Mutations in a helical minibinder against a Flavobacteriaceae methyltransferase

The starting design was a 91-residue minibinder modelled with its first and third helices against the strands and loops of its target, a type 11 methyltransferase from Flavobacteriaceae (possibly one domain of it). All structures and outcomes here were computed, not measured.

Target sequence: MDVTIYKTNVNNEHVAQQVITQLQAIIPDFMINFDLEDCDNILRLSGNRMVSDLVIQCLTSNGFECSEIV

Starting design: SKEEKEHNKQILLAVLDVKNAMFSKVNALIESPGKFDKKLALRIVKEHRKIVEEIVKLSKDPKFRKMALENFERNENMILKKIEKKAKEQQ

Folding the sequences together gives this model.
Amino acid sequence: MDVTIYKTNVNNEHVAQQVITQLQAIIPDFMINFDLEDCDNILRLSGNRMVSDLVIQCLTSNGFECSEIV
Amino acid sequence: SKEEKEHNKQILLAVLDVKNAMFSKVNALIESPGKFDKKLALRIVKEHRKIVEEIVKLSKDPKFRKMALENFERNENMILKKIEKKAKEQQ
Repeated sequence: MDVTIYKTNVNNEHVAQQVITQLQAIIPDFMINFDLEDCDNILRLSGNRMVSDLVIQCLTSNGFECSEIV
Repeated sequence: SKEEKEHNKQILLAVLDVKNAMFSKVNALIESPGKFDKKLALRIVKEHRKIVEEIVKLSKDPKFRKMALENFERNENMILKKIEKKAKEQQ
């Protein structure tokens, strides 16, 4: 199980839940959570394959910034 | 290298875990009834910064070390402002 970490500008719990719901529909096998107390609004994904392009496209299509940190 | 990227990922994860532990301890003090112990809150922040400084040294990549430490520093500055706000509310 690999963890991938993203910096985002999602700063609202309602929006974060909407994004999680959309991502869960695309990658249902991943654990997904936001750390909105973090100044970088950290998005963590836990799963077994590379999906960063999908994640970045999902957030940017919704008007949010998203970049993989590591 | 793949091994270096995985090593740096584990380092960043550790930095984030330390920051979350710091937030949990400081927020418990802020939310606690009674007089706010500002001195203890500041000491908790200082102690966690020392831990992060040691963790980032495990990376041989200076750009990564800078990024990881700067991530912690932004969160550190935010919790320091929260500490000051709480202290002013009780003066």

On helix 1, the binder's L12, L13 and L16 covered a hydrophobic patch around target V3 and I5, and K9 hydrogen-bonded to the backbone of V3. Further along, binder D17 paired with target R44, K19 paired with target D35 and D38, and F23 lay against target E37. From helix 3, binder N71, R74, N75 and M78 held the target loop from D38 to D40, while F64 and M67 rested on target V70 and I69. Each variant was made from, and compared with, the best design so far, called the working design.

With L12->I and N20->E, predicted engagement of the target was essentially unchanged. Binder I12 kept target I69 but lost I5 and V70. Binder E20 formed a salt bridge with target R44 while approaching the like-charged D35, and binder K9 picked up target D2. Gains and losses may have cancelled, and the starting design stayed in place.

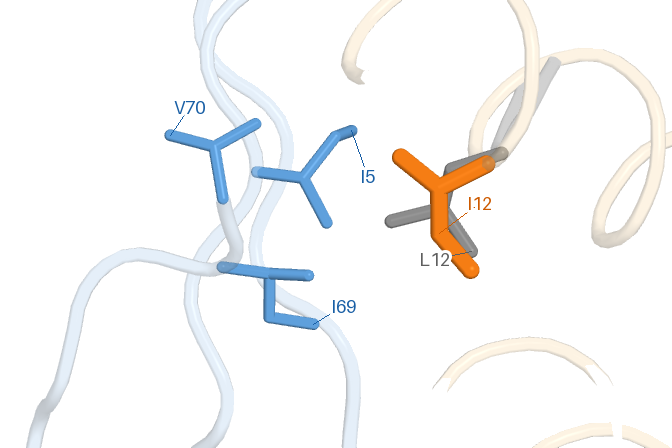
L12->I beside target I5, I69 and V70, with the old side chain gray, the new one orange and target residues blue. In every panel, a dashed line is a polar contact in that particular model; a bond that most other predictions lack is treated as absent in the text.

Our calculations indicated that R74->K with N75->W disfavored complex formation. Binder R74 had formed a salt bridge with target D40, and N75 had hydrogen-bonded to target D38 and the C39 backbone. The variant could not be placed reliably, but a bulky tryptophan would plausibly struggle to reproduce the close polar fit of an asparagine.

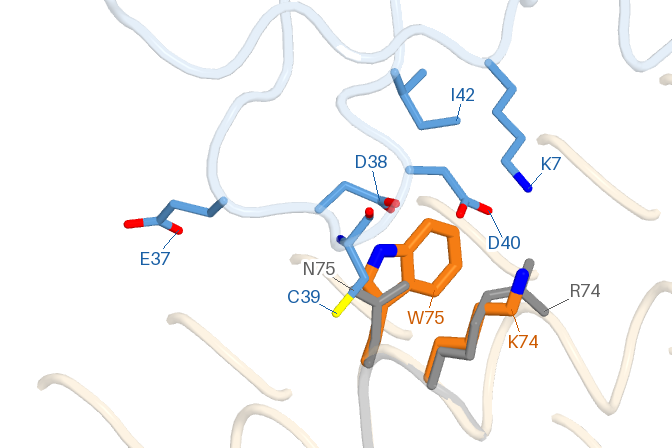
N75->W and R74->K laid onto the earlier pose, with target K7, E37 to D40 and I42.

Under K19->A and N20->S, the interaction was predicted to be strongly disfavored. Alanine could not keep binder K19's salt bridges to target D35 and D38, while N20 had only grazed the target. Shortening both neighbors may have left this surface poorly covered, though without a dependable model the cause remained uncertain.

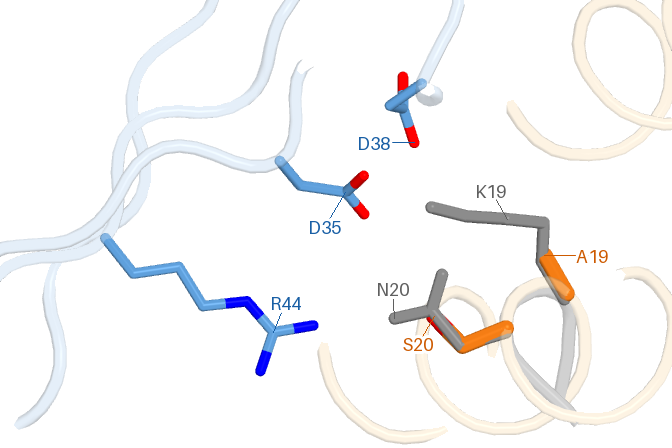
K19->A and N20->S laid onto the earlier pose, with target D35, D38 and R44.

The binder carrying L16->I, N71->D and R74->Q fell far short of the working design in predicted binding, and its placement was unresolved. Binder L16 had packed against target I5 and R44, and both N71 and R74 had bonded to target D40. Adding an acid and removing a positive charge beside that aspartate probably made the loop less welcoming.

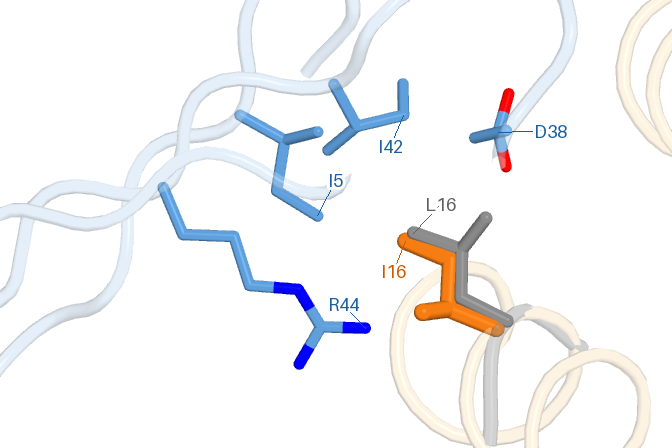
L16->I laid onto the earlier pose, with target I5, D38, I42 and R44.

Following L13->K and N71->Q, predicted binding was severely impaired, and no trustworthy arrangement emerged. Binder L13 had covered target V3 and I5, where a lysine's charge would be costly to bury. The longer glutamine may also have disturbed the hydrogen bond from binder position 71 to target D40.

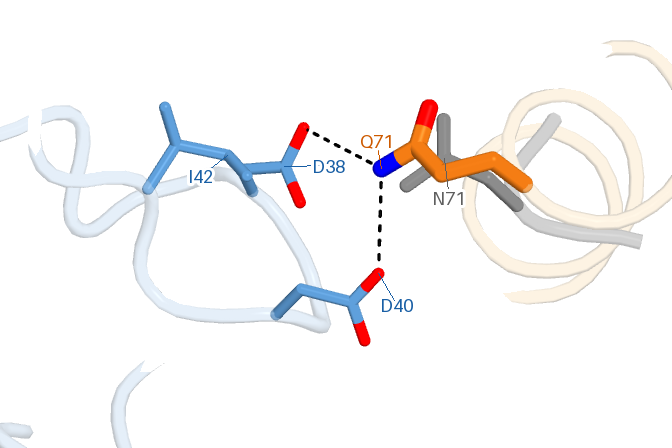
N71->Q near target D38, D40 and I42.

Modelled engagement rose sharply with N71->H and E73->D. Where the binder's asparagine had hydrogen-bonded to target D40, histidine packed against D40 and bonded to D38. Elsewhere, binder L16 reached target I42 and N20 gained a hydrogen bond to target D35. A ring that both packs and donates hydrogen bonds seemed well suited to this acidic loop. Binder position 73 had no lasting contact, making histidine the likelier contributor, although it was never tested alone. This variant became the working design.

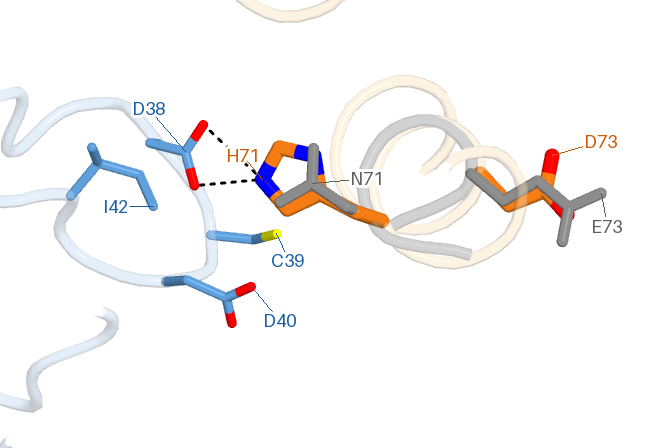
N71->H and E73->D with target D38, C39, D40 and I42.

The calculations weighed heavily against K9->R with N75->H. Binder R9 lost the lysine's hydrogen bond to the target V3 backbone and only brushed the surrounding residues. Binder H75 kept the asparagine's hydrogen bonds, but H71 no longer packed on target D40, and F23 left target E37. The lost backbone anchor, or a shift to fit the larger ring, could have been responsible.

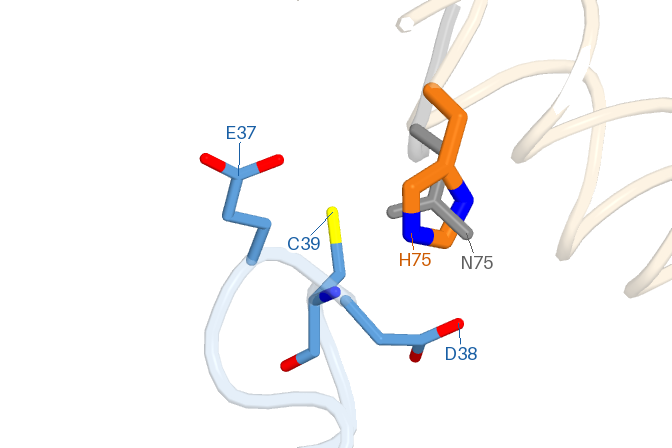
N75->H beside target E37, D38 and C39.

With L12->A, L16->I and N20->P, the interaction was expected to be much weaker. Binder A12 reached only target V70 instead of I5 and I69, and I16 kept target I5 but lost I42 and R44. Proline removed the binder's hydrogen bond to target D35 and probably strained helix 1, as it cannot donate a helical backbone hydrogen bond.

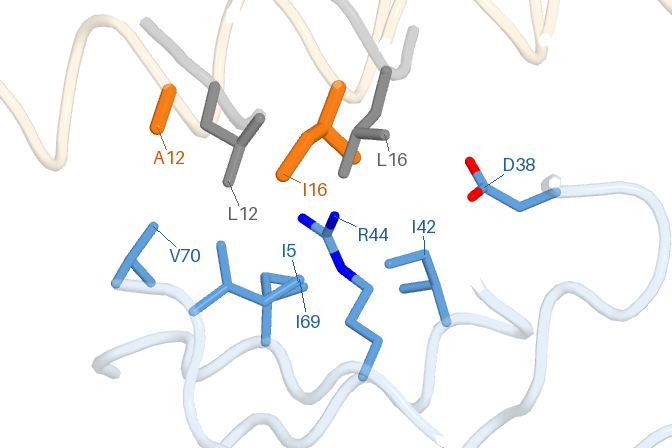
L16->I and L12->A with target I5, D38, I42, R44, I69 and V70.

The variant carrying N8->E, F23->R and E53->I roughly matched the working design in predicted binding. Binder R23 still packed on target E37 and added salt bridges to D35 and E37, a reasonable fit for this acidic surface. However, binder L16 and D17 both lost target R44, perhaps offsetting that gain. Binder E8 and I53 made little or no contact, and none of the mutations was kept.

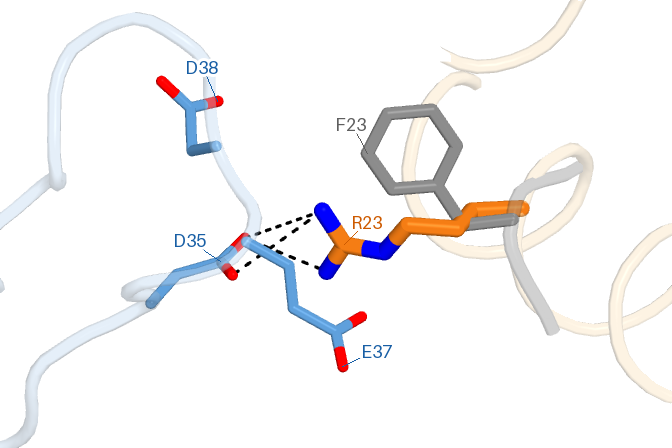
F23->R near target D35, E37 and D38.

After N20->D and F23->T, the complex showed poorer predicted binding. Binder D20 gained a salt bridge with target R44 but replaced a hydrogen bond to target D35 with a like-charge encounter. The small T23 scarcely reached target E37. Since the earlier variant with glutamate at binder position 20 had made a similar charge trade without penalty, the lost packing was a reasonable suspect.

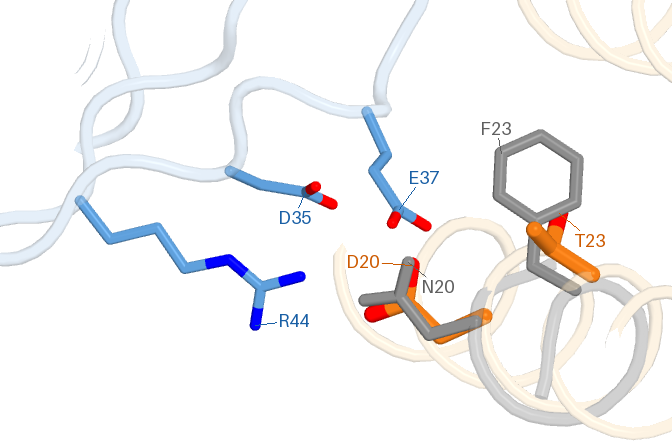
N20->D and F23->T with target D35, E37 and R44.

Predicted engagement waned with N27->I and R74->K. Binder K74 retained the arginine's packing on target C39 and salt bridge to D40, and binder position 27 only skimmed target E37 before and after. The contacts did not explain the decline.

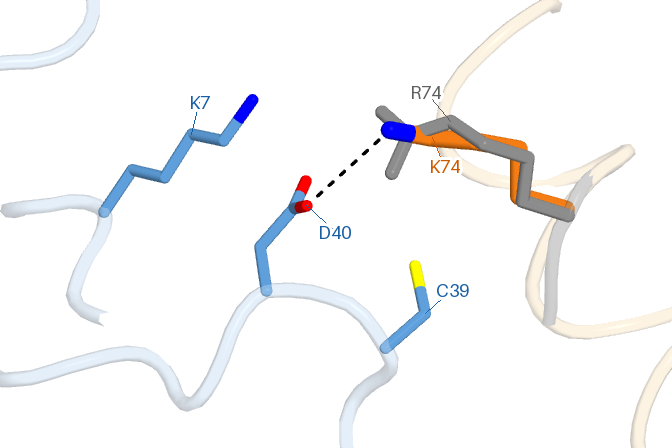
R74->K near target K7, C39 and D40.

Our calculations indicated that L12->F with L58->K favored complex formation. Binder F12 packed on target I69 but no longer on I5, and K58 on helix 2 stayed clear of the target. Binder L16 lost target I42 and R44, and the D17 salt bridge disappeared. An aromatic ring may have suited the hydrophobic surface at target I69, but the contacts offered no clear account of the gain. Both mutations entered the working design.

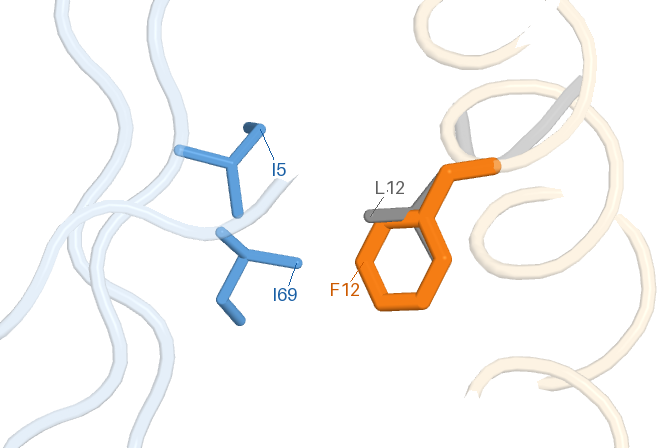
L12->F beside target I5 and I69.

Under F12->W and F23->N, the modelled interaction was strongly disfavored. Binder W12 reached target V70 as well as I69, but N23 gave up the ring's packing on target E37. Binder M67 and H71 also stopped packing on target I69 and D40, respectively. Tryptophan may have crowded its neighbors, or the loss at E37 may have dominated.

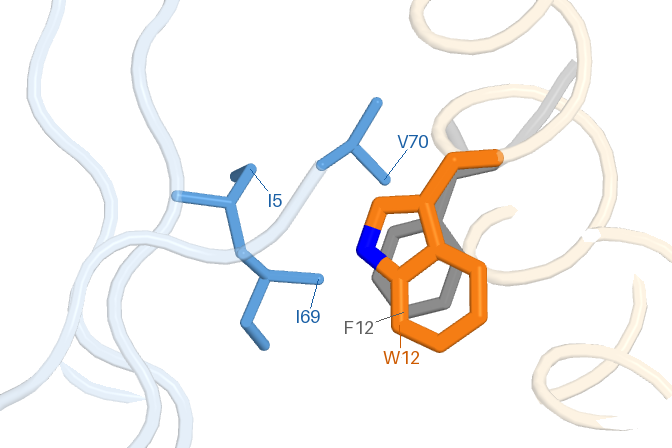
F12->W with target I5, I69 and V70.

The binder with K19->R, F23->M and R74->Q lagged far behind the working design in predicted binding. Binder R19 preserved the lysine's contacts with target D35 and D38. The visible losses lay elsewhere: M23 hardly met target E37, and neutral Q74 kept target C39 but had no salt bridge to D40.

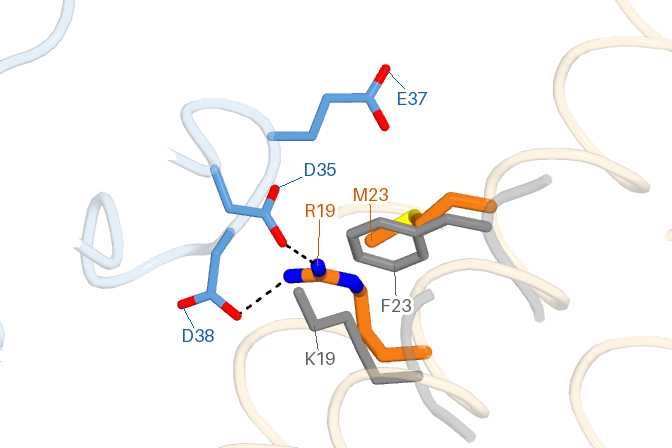
K19->R and F23->M near target D35, E37 and D38.

Following K19->M and R74->N, computed binding dropped steeply. Both positions lost their salt bridges, with binder M19 only grazing target D38 and N74 only grazing target C39. Renewed packing by binder F12 and L16 evidently did not compensate. Removing two positive charges opposite an acidic loop, with nothing to replace them, was the likely cost.

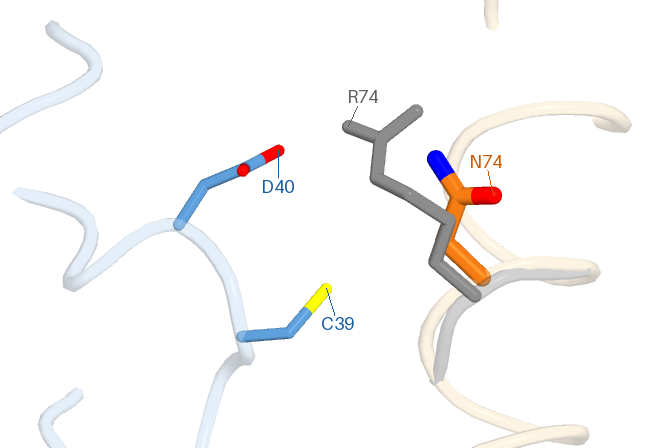
R74->N beside target C39 and D40.

Modelled engagement fell markedly with L16->F, F23->L and R74->M. Binder F16 packed on target I42 in place of I5, and L23 made only slight contact with target E37. Binder M74 could mimic the aliphatic part of arginine against target C39 but could not pair with D40. Added contacts from binder H71 did not rescue the variant.

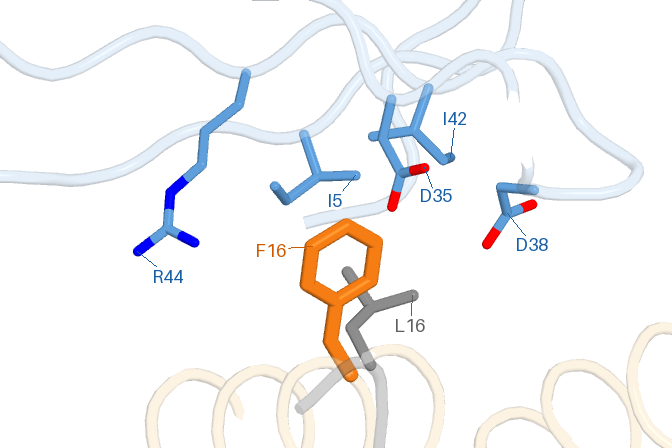
L16->F with target I5, D35, D38, I42 and R44.

The calculations indicated that K19->R with R74->W strongly disfavored complex formation, and they gave no reliable placement. Arginine at binder position 19 had previously preserved the local salt bridges. Suspicion therefore fell more on tryptophan, which was bulky and had no charge to offer target D40.

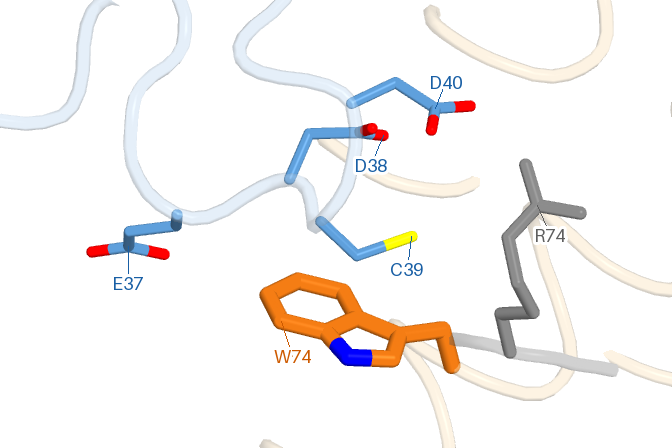
R74->W near target E37, D38, C39 and D40.

Under K19->I, N27->R and F64->H, the interaction was predicted to be favored. Binder I19 lost the salt bridges to target D35 and D38, and H64 no longer rested on target V70. In exchange, binder R27 turned a hydrogen bond to target E37 into a salt bridge, L16 regained target I42 and R44, and D17 paired with R44 again. Positive charge at a new position may have made up for the lysine, though no mutation was isolated. All three were kept.

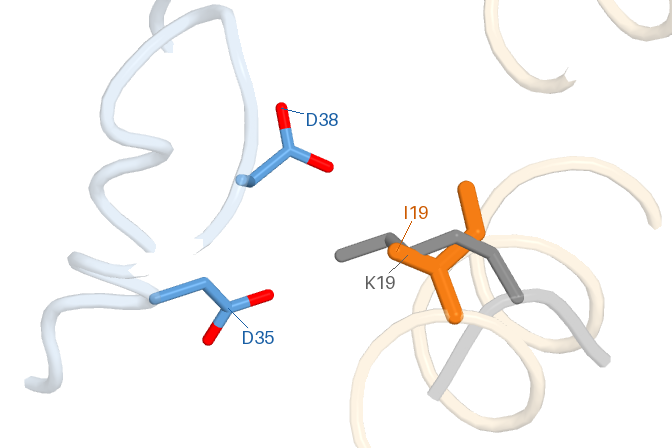
K19->I beside target D35 and D38.

That variant was the best overall, with a confidently modelled interface and far better predicted binding than the start. It carried L12->F, K19->I, N27->R, L58->K, F64->H, N71->H and E73->D.

Final design: SKEEKEHNKQIFLAVLDVINAMFSKVRALIESPGKFDKKLALRIVKEHRKIVEEIVKKSKDPKHRKMALEHFDRNENMILKKIEKKAKEQQ

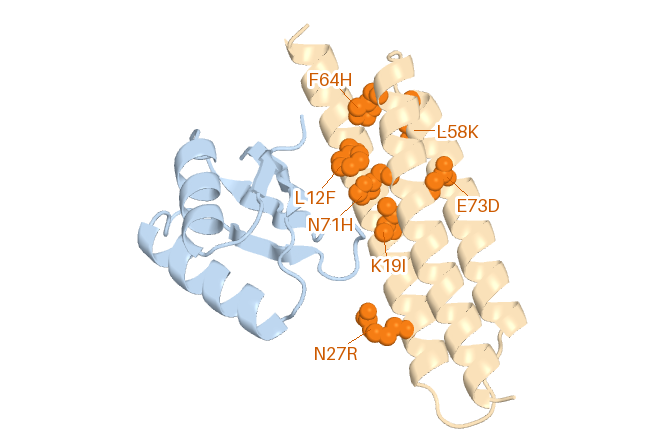
The final complex, with the target pale blue, the binder pale orange and side chains that differ from the start as orange spheres.

Mutations always came in groups, so preferences at single positions remained inferences. Over target V3, I5, I42 and I69, the predictions favored hydrophobic cover from binder F12, L13 and L16, flanked by K9 bonding to the target backbone and D17 pairing with target R44. Around target D35 and E37, they favored a neutral hydrogen-bonding N20, a large side chain at 23 (phenylalanine, with arginine tolerated) and R27. At the target's D38 to D40 loop, they favored binder H71 and N75 for hydrogen bonds, R74 for its salt bridge and M78 for packing on C39.

The predictions argued against replacing binder R74, since every variant that did so fared worse, even with lysine. They also disfavored variants with alanine or tryptophan at binder position 12, a charge at 13, isoleucine or phenylalanine at 16, proline at 20, smaller side chains at 23, an acid at 71 or a ring at 75. Binder K19 was dispensable, but only in the variant that added arginine at 27.